Engineer: The target is the conjugal transfer protein TraJ from Enterobacteriaceae.

Target sequence: MVIIDPIYITHLRKIFPEISEAKLEVLTLFVYGMARKNIATLKGVSVQAVSKSLRELCDIYGVSNHDGLKTIYAIRLDLHNHLDLCS

Starting minibinder: MSIIERARAFAAAPTEGATPEEIDAILDAANDLMDELLERIFRLKREIGAGAGLRRARRELRELESIYDEALERYNRLFHLRGRLEARRRFLQ

Computed backbone of the complex, before any changes:
């Protein structure tokens, strides 16, 4: 099942090249405000599997909690948009 | 009861004959425990990364990570068991 538009996910993978597509989907859904339980239902996994994925993302990006991921996401998108527009 | 004792009890608890509804209750009760374990693990990682490299903190982190992994494995087994039992119930109806 396609959760995020393939064209959009392809662009997101350029912004977040260090993580798998599966992790990127979890990250994106979480950043846009979907509760862990709803992400879990949508992906057909346990809520604790989602929690582990979010914490692994925290390790990868060096943030101390899940909310820090929202900041990283926003900065990466903003930087990518500025660099793309200027190139 | 300490968080470590609670986590070990969850990881070892028998589930023979449980209904999907009983499993749901077990998983719901375990969610706060699992979230608390994960928060303690990350708090310790931050303290160690900030230079608080006490031998006791590193030992506690390894213990918490081991228990968390066992509890998560159990959680996911129950999650999948619940799905199988529900599917079986619907097939038999």
């Amino acid at each position: 099942m396609v959760i995020i538009d393939p064209i959009y996910i392809t662009h997101l993978r350029k912004i977040f090249p260090e993580i798998s597509e599966a992790k990127l989907e979890v990250l994106t859904l979480f950043v846009y405000g979907m509760a862990r339980k709803n992400i879990a239902t949508l992906k057909g996994v346990s809520v604790q599997a989602v929690s582990k994925s979010l914490r692994e993302l925290c390790d990868i990006y060096g943030v101390s909690n899940h909310d820090g991921l929202k900041t990283i996401y926003a900065i990466r998108l903003d930087l990518h948009n500025h660099l793309d527009l200027c190139s | 009861m300490s968080i470590i004792e609670r986590a070990r009890a969850f990881a070892a608890a028998p589930t023979e004959g449980a209904t999907p509804e009983e499993i749901d209750a077990i998983l719901d009760a375990a969610n706060d425990l699992m979230d608390e374990l994960l928060e303690r693990i990350f708090r310790l990682k931050r303290e160690i990364g900030a230079g608080a490299g006490l031998r006791r903190a590193r030992r506690e982190l390894r213990e918490l990570e081991s228990i968390y992994d066992e509890a998560l494995e159990r959680y996911n087994r129950l999650f999948h068991l619940r799905g199988r039992l529900e599917a079986r119930r619907r097939f038999l109806q």

Analyst: All structures and outcomes here are computed predictions, not measurements.

Engineer: Good or bad for binding: changing the binder's Arg46 to Asp, Tyr68 to Trp and Leu72 to Phe?

Analyst: Very good, as predicted, and this candidate becomes the current lead. Asp46 hydrogen-bonds to target Ser64 and removes a positive charge beside target Arg55. Trp68 rests against target Lys52, which tyrosine only grazed, and Phe72 adds target Ala49 to leucine's contacts. Less repulsion and fuller packing may both contribute.

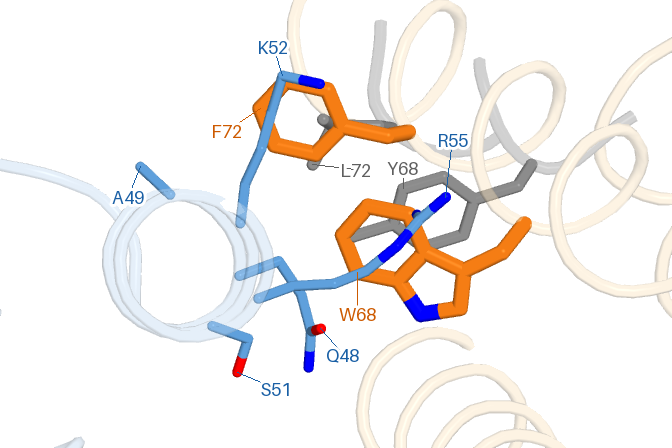
Leu72 to Phe and Tyr68 to Trp, with old side chains gray, new ones orange, and target residues including Gln48, Ala49 and Lys52 blue. Here and below, any dashes link polar atoms that lie close in one sampled model; the discussion ignores those that don't recur across predictions.

Engineer: Is it neutral to change the binder's Asn31 to Asp, Arg55 to Glu, Phe72 to Trp and Phe79 to Trp?

Analyst: Yes, predicted binding is about the same, so the current lead stays. Asp31 keeps the hydrogen bond to target Gln48, and binder position 55 makes no lasting contact either way. The tryptophans cover much the same surface as the phenylalanines, with Trp79 adding target Gly44.

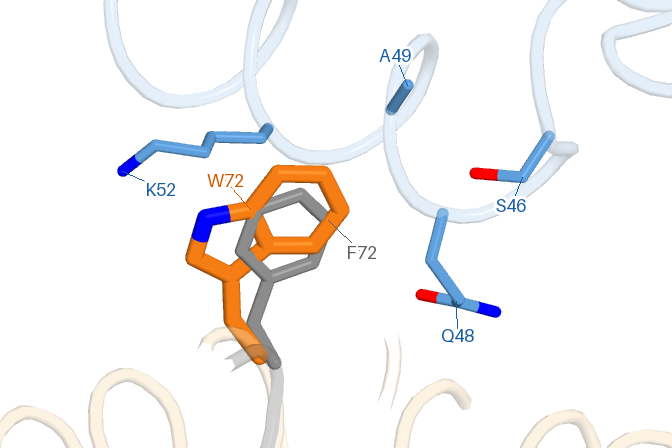
Phe72 to Trp beside target Gln48, Ala49 and Lys52.

Engineer: Tell me plainly whether Asn31 to Asp, Leu38 to Asp and Phe42 to Asp help or harm the binder.

Analyst: They harm predicted binding and are dropped. Asp31 still bonds to target Gln48, but Leu38's packing on target Arg55 and Phe42's on target Ser64, Asn65 and His66 dwindle to glancing contacts. That lost coverage probably matters.

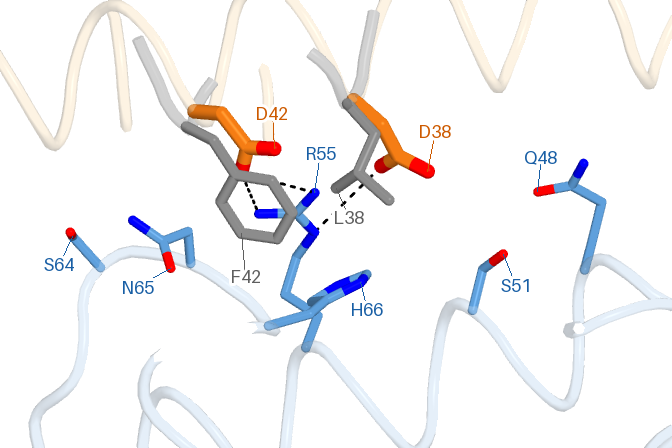
Phe42 to Asp and Leu38 to Asp near target Arg55, Ser64 and His66.

Engineer: Would Leu38 to Ile, Asp46 to Leu and Asp69 to Gly make the binder worse or better?

Analyst: Worse, by prediction. Ile38 lies against target Arg55 as leucine did, but Asp46's hydrogen bond to target Ser64 and Asp69's salt bridge to target Arg55 disappear. Those polar losses are the likelier cause.

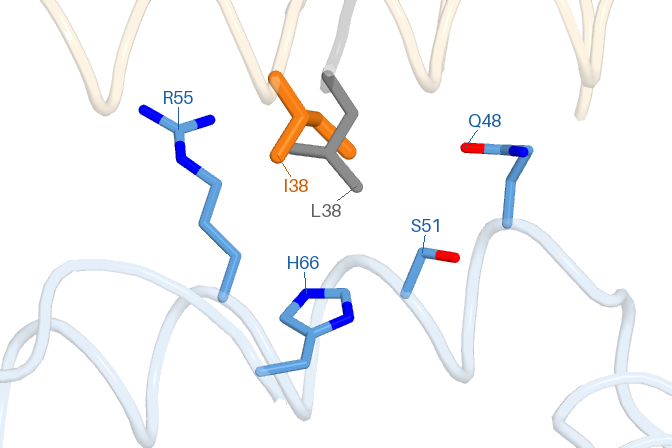
Leu38 to Ile near target Ser51 and Arg55.

Engineer: How do Leu38 to Val, Lys45 to Ala and Phe79 to Asp affect recognition of the target?

Analyst: Modelled recognition suffers greatly. The shorter Val38 hardly reaches target Arg55, Ala45 gives up the salt bridge to target Asp59, and Asp79 keeps target Ser46 but loses Val45. Binder Asp35 and Asp69 also lose their bonds to target Gln48 and Arg55, respectively, and new contacts elsewhere do not compensate.

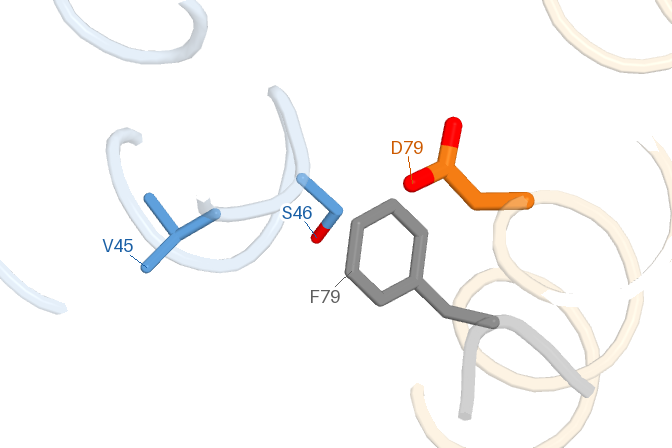
Phe79 to Asp beside target Val45 and Ser46.

Engineer: Good or bad for the binder: Leu38 to Glu, Phe72 to Asp and Tyr75 to His?

Analyst: Bad, in the prediction, despite salt bridges from Glu38 to target Arg55 and Asp72 to target Lys52. Phe72's packing across target Gln48, Ala49 and Lys52 is gone, and His75 loses target Ser46. The charge pairs apparently cannot repay the lost ring contacts.

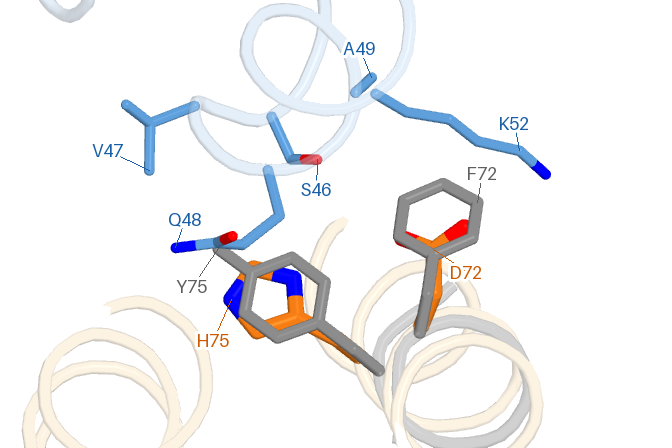
Phe72 to Asp and Tyr75 to His near target Ser46, Gln48 and Lys52.

Engineer: Is a candidate with Met34 to Thr, Phe42 to Asp, Asp46 to Leu and Phe72 to Asn neutral?

Analyst: No, it is predicted to be highly detrimental. In the current lead, Met34 and Phe72 touch target Gln48, while Phe42 and Asp46 meet the target's Ser64 loop. This candidate cannot be placed reliably, so its contacts are unknown.

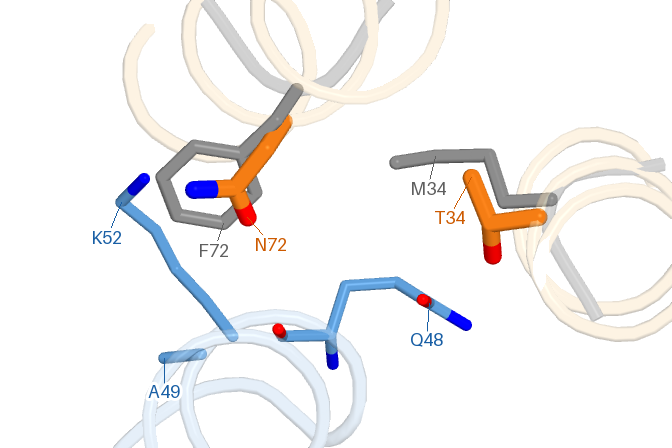
Phe72 to Asn and Met34 to Thr, overlaid on the current lead's pose, near target Gln48 and Lys52.

Engineer: Do Phe42 to Tyr, Lys45 to Leu and Glu65 to Ser help or harm the binder?

Analyst: Neither, really, as computed, so they are not kept. Tyr42 preserves the ring's packing and adds a hydrogen bond to target His66. Leu45 loses the salt bridge to target Asp59, while Ser65 removes a negative charge near that same residue. Gains and losses may cancel.

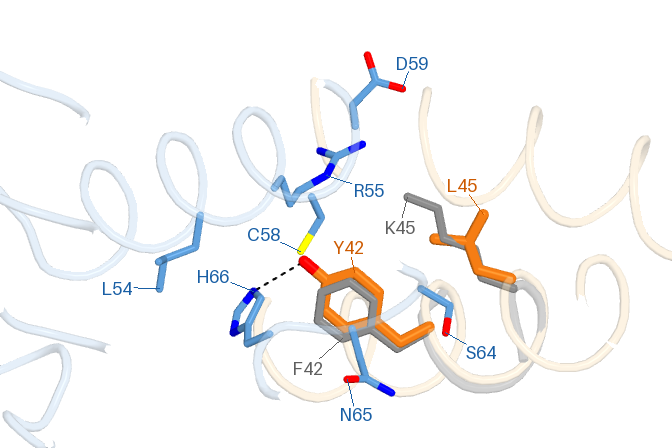
Phe42 to Tyr and Lys45 to Leu near target Asp59, Ser64 and His66.

Engineer: Would the binder be worse or better with Asp35 to Asn, Phe42 to Leu, Asp69 to Ile and Phe79 to Leu?

Analyst: Far worse, by prediction, with no dependable pose. The changes remove the charges paired with target Arg36 and Arg55, along with the rings against the target's Ser64 and Val45 loops. Their separate costs are unclear.

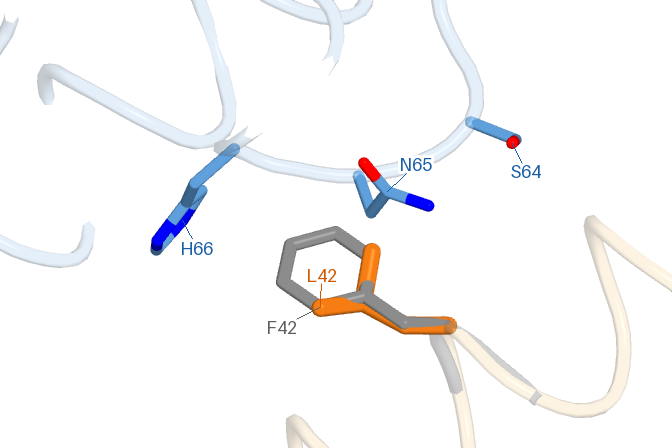
Phe42 to Leu, overlaid on the current lead's pose, near target Ser64, Asn65 and His66.

Engineer: Help me understand how the binder's Leu38 to Asp, Asp46 to Glu, Arg62 to Ala and Asn76 to Glu affect recognition.

Analyst: Predicted recognition improves, making this the current lead. Asp38 trades packing on target Arg55 for a salt bridge, and binder Ile41, Phe42 and Trp68 now pack against that arginine. Glu46 shifts its hydrogen bond from target Ser64 to Asn65, Glu76 gains one to target Ser46, and binder position 62 stays out of steady contact. Asp38 formed no such bridge when Phe42 was also replaced, so it may need the neighbouring ring.

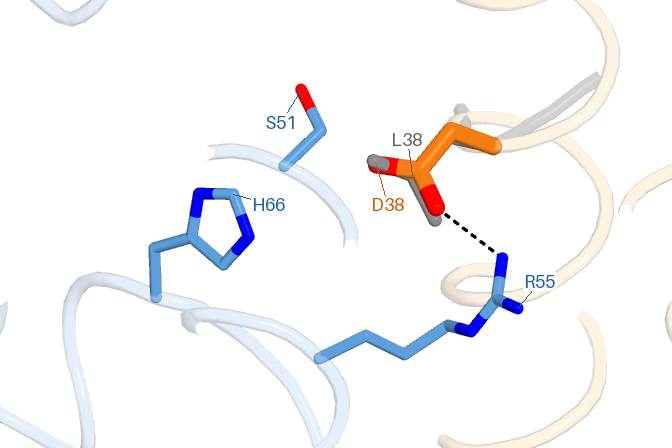
Leu38 to Asp near target Ser51, Arg55 and His66.

Engineer: Good or bad for this binder: Phe42 to Val, Tyr75 to Phe, Glu76 to Asp and Phe79 to Arg?

Analyst: Very bad, as modelled. Phe42 spans target Arg55, Cys58 and Ser64 through His66, whereas valine reaches only Asn65, and binder Asp38 loses its salt bridge. Phe75 and Asp76 both let go of target Ser46, although Arg79 retains the old ring's partners.

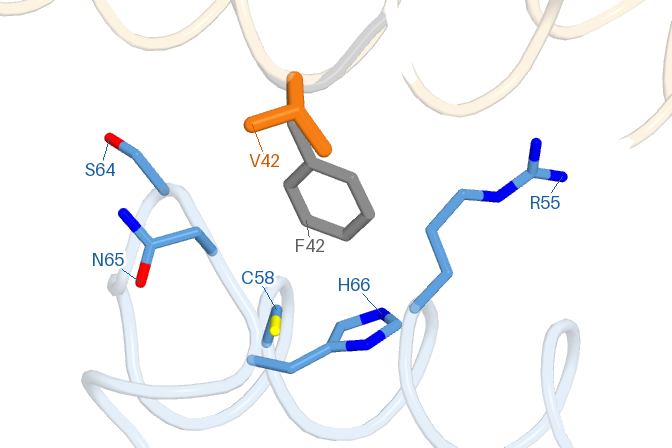
Phe42 to Val near target Arg55, Cys58 and Asn65.

Engineer: Are Asp35 to Val, Lys45 to Glu and Glu46 to His neutral for the binder?

Analyst: No, predicted binding falls sharply, and no trustworthy pose emerges. Valine cannot reproduce Asp35's bonds to target Arg36 and Gln48, Glu45 could repel lysine's former partner, target Asp59, and His46 may disturb the bond to target Asn65.

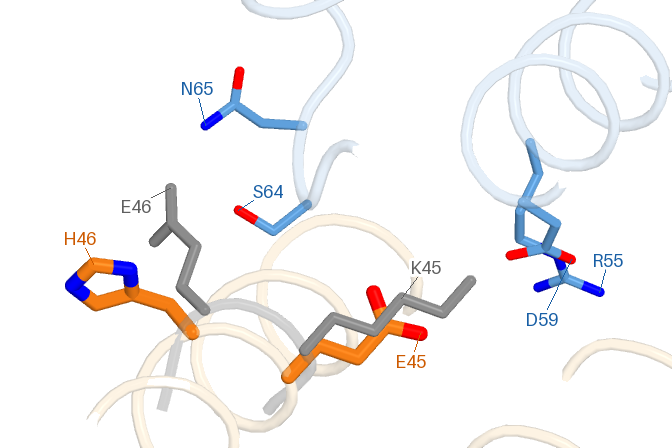
Lys45 to Glu and Glu46 to His near target Asp59 and Asn65.

Engineer: Plainly, do Glu46 to Arg, Trp68 to Leu, Phe72 to Asp and Tyr75 to Asn help or harm the binder?

Analyst: They badly harm predicted binding, and the pose shifts. Arg46 loses target Asn65, Leu68 loses target Lys52, and Asn75 loses target Ser46. Asp72 exchanges ring packing for a salt bridge to target Arg55, while binder Asn31 and Asp35 stop bonding to target Gln48. The rings may help hold the binder in register.

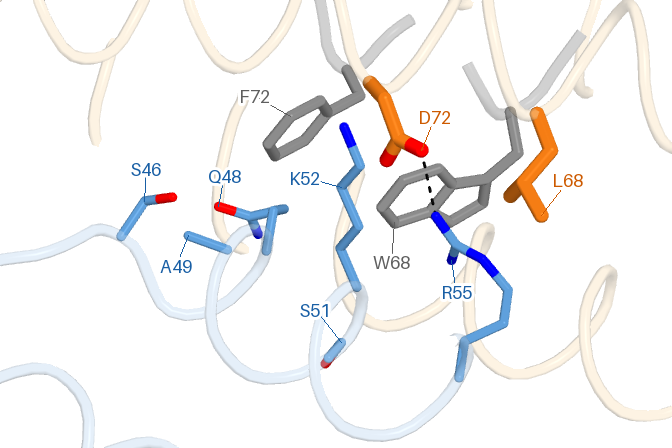
Phe72 to Asp and Trp68 to Leu near target Gln48, Lys52 and Arg55.

Engineer: Hypothetically, would Asp38 to His, Phe42 to Arg and Phe72 to Leu make the binder worse or better?

Analyst: Much worse, as computed. His38 touches target Arg55 without the salt bridge, Arg42 merely brushes target Ser64, and Leu72 keeps only target Gln48. Swapping an acid and a ring for more positive residues probably suits target Arg55 poorly.

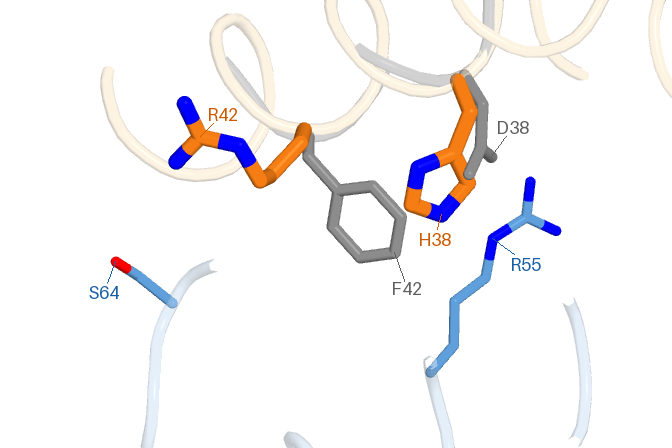
Phe42 to Arg and Asp38 to His near target Arg55 and Ser64, with the current lead overlaid on the candidate's pose.

Engineer: What happens to recognition with the binder's Asp35 to Glu, Glu76 to Asp and Phe79 to Tyr?

Analyst: It is predicted to suffer. Tyr79 adds a hydrogen bond to the backbone of target Val45, but the longer Glu35 loses the bonds to target Arg36 and Gln48, and the shorter Asp76 misses target Ser46. Charge is unchanged, which suggests that length matters.

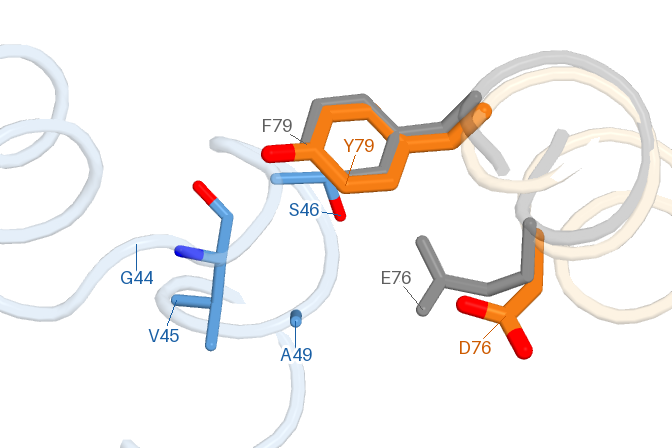
Phe79 to Tyr and Glu76 to Asp near target Val45 and Ser46.

Engineer: Good or bad for the binder: Asn31 to Val, Asp35 to Trp, Asp38 to Glu and Phe72 to Gln?

Analyst: Very bad, by prediction. Val31 and Trp35 replace polar bonds with packing, Glu38 hydrogen-bonds to target His66, and Gln72 bonds to target Gln48 but leaves Ala49 and Lys52. These contacts seem poor substitutes for the ring and the aspartates' salt bridges.

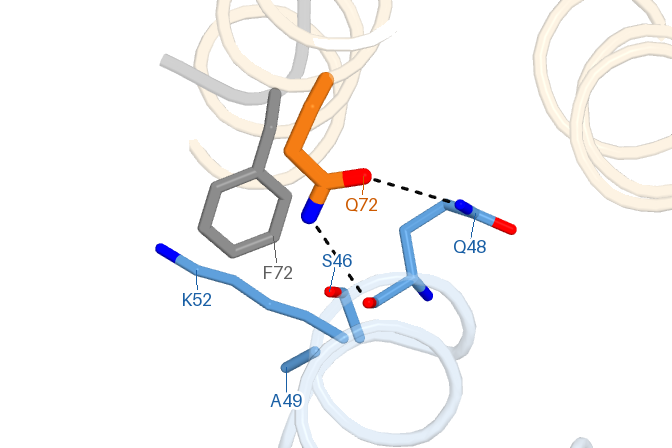
Phe72 to Gln near target Gln48, Ala49 and Lys52.

Engineer: Is it neutral to change the binder's Lys45 to Met, Glu46 to Met, Asp69 to Asn and Glu76 to Lys?

Analyst: No, expected binding is far poorer, with no reliable placement. The original residues form salt bridges to target Asp59, Lys52 and Arg55 and hydrogen bonds to target Asn65 and Ser46. Removing acids probably weakens the match to this largely positive surface.

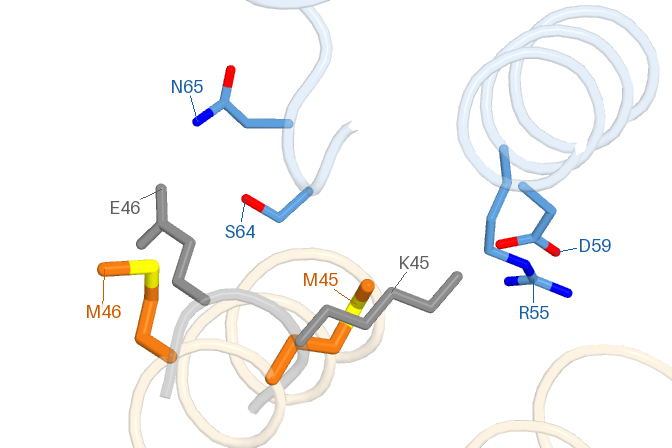
Lys45 to Met and Glu46 to Met, overlaid on the current lead's pose, near target Asp59 and Asn65.

Engineer: Do Phe42 to Leu, Glu46 to Met, Phe72 to Trp and Phe79 to Ser help or harm the binder?

Analyst: They severely harm modelled binding and leave the pose uncertain. Trp72 appeared in a neutral candidate earlier, so suspicion falls more on the lost rings at binder positions 42 and 79 and Glu46's bond to target Asn65.

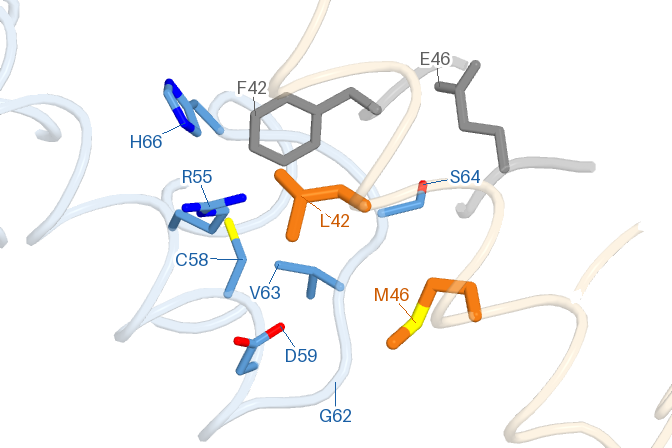
Phe42 to Leu and Glu46 to Met near target Arg55, Cys58 and Ser64.

Engineer: Would Asp35 to Ala, Asp38 to Asn, Glu46 to Lys and Tyr75 to Leu make the binder worse or better?

Analyst: Far worse, in the prediction, with no credible pose to inspect. Losing the acids facing target Arg36, Arg55 and Asn65 plausibly contributes, as does losing the ring against target Ser46 and Gln48.

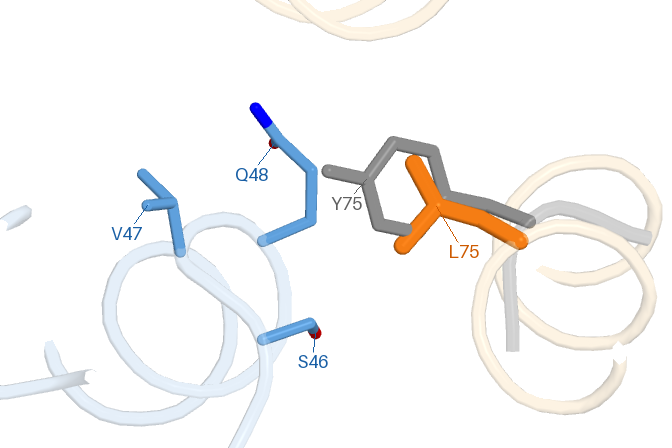
Tyr75 to Leu, overlaid on the current lead's pose, near target Ser46, Val47 and Gln48.

Engineer: Which design comes out best overall?

Analyst: The one carrying Leu38 to Asp, Arg46 to Glu, Arg62 to Ala, Tyr68 to Trp, Leu72 to Phe and Asn76 to Glu. It is predicted to bind far better than the start, with a confidently modelled interface.

Final sequence: MSIIERARAFAAAPTEGATPEEIDAILDAANDLMDELDERIFRLKEEIGAGAGLRRARRELAELESIWDEAFERYERLFHLRGRLEARRRFLQ

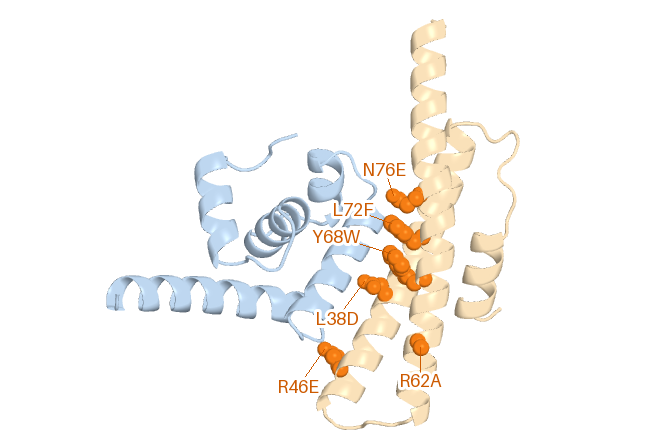
The final complex, with the target pale blue, the binder pale orange and side chains that differ from the start as orange spheres.

Engineer: What does this target want from a binder?

Analyst: The predictions favor acids and aromatic rings together, though no change was tested alone. On the binder's second helix, they favor Asp35 for target Arg36 and Gln48, Asp38 for target Arg55, an aromatic ring at 42 against the target's Ser64 loop, and an acid at 46 bonding to that loop. Binder Asn31 and Met34 support target Gln48, and binder Lys45 pairs with target Asp59, although one candidate loses that bridge without net cost.

On the third helix, they favor rings at 68, 72, 75 and 79 along the target surface from Arg55 to Val45, Asp69 for target Lys52 and Arg55, and Glu76 reaching target Ser46. They disfavor candidates that replace the rings with small or charged residues, strip away the acids, or alter acid length at 35 and 76, even when new contacts appear elsewhere.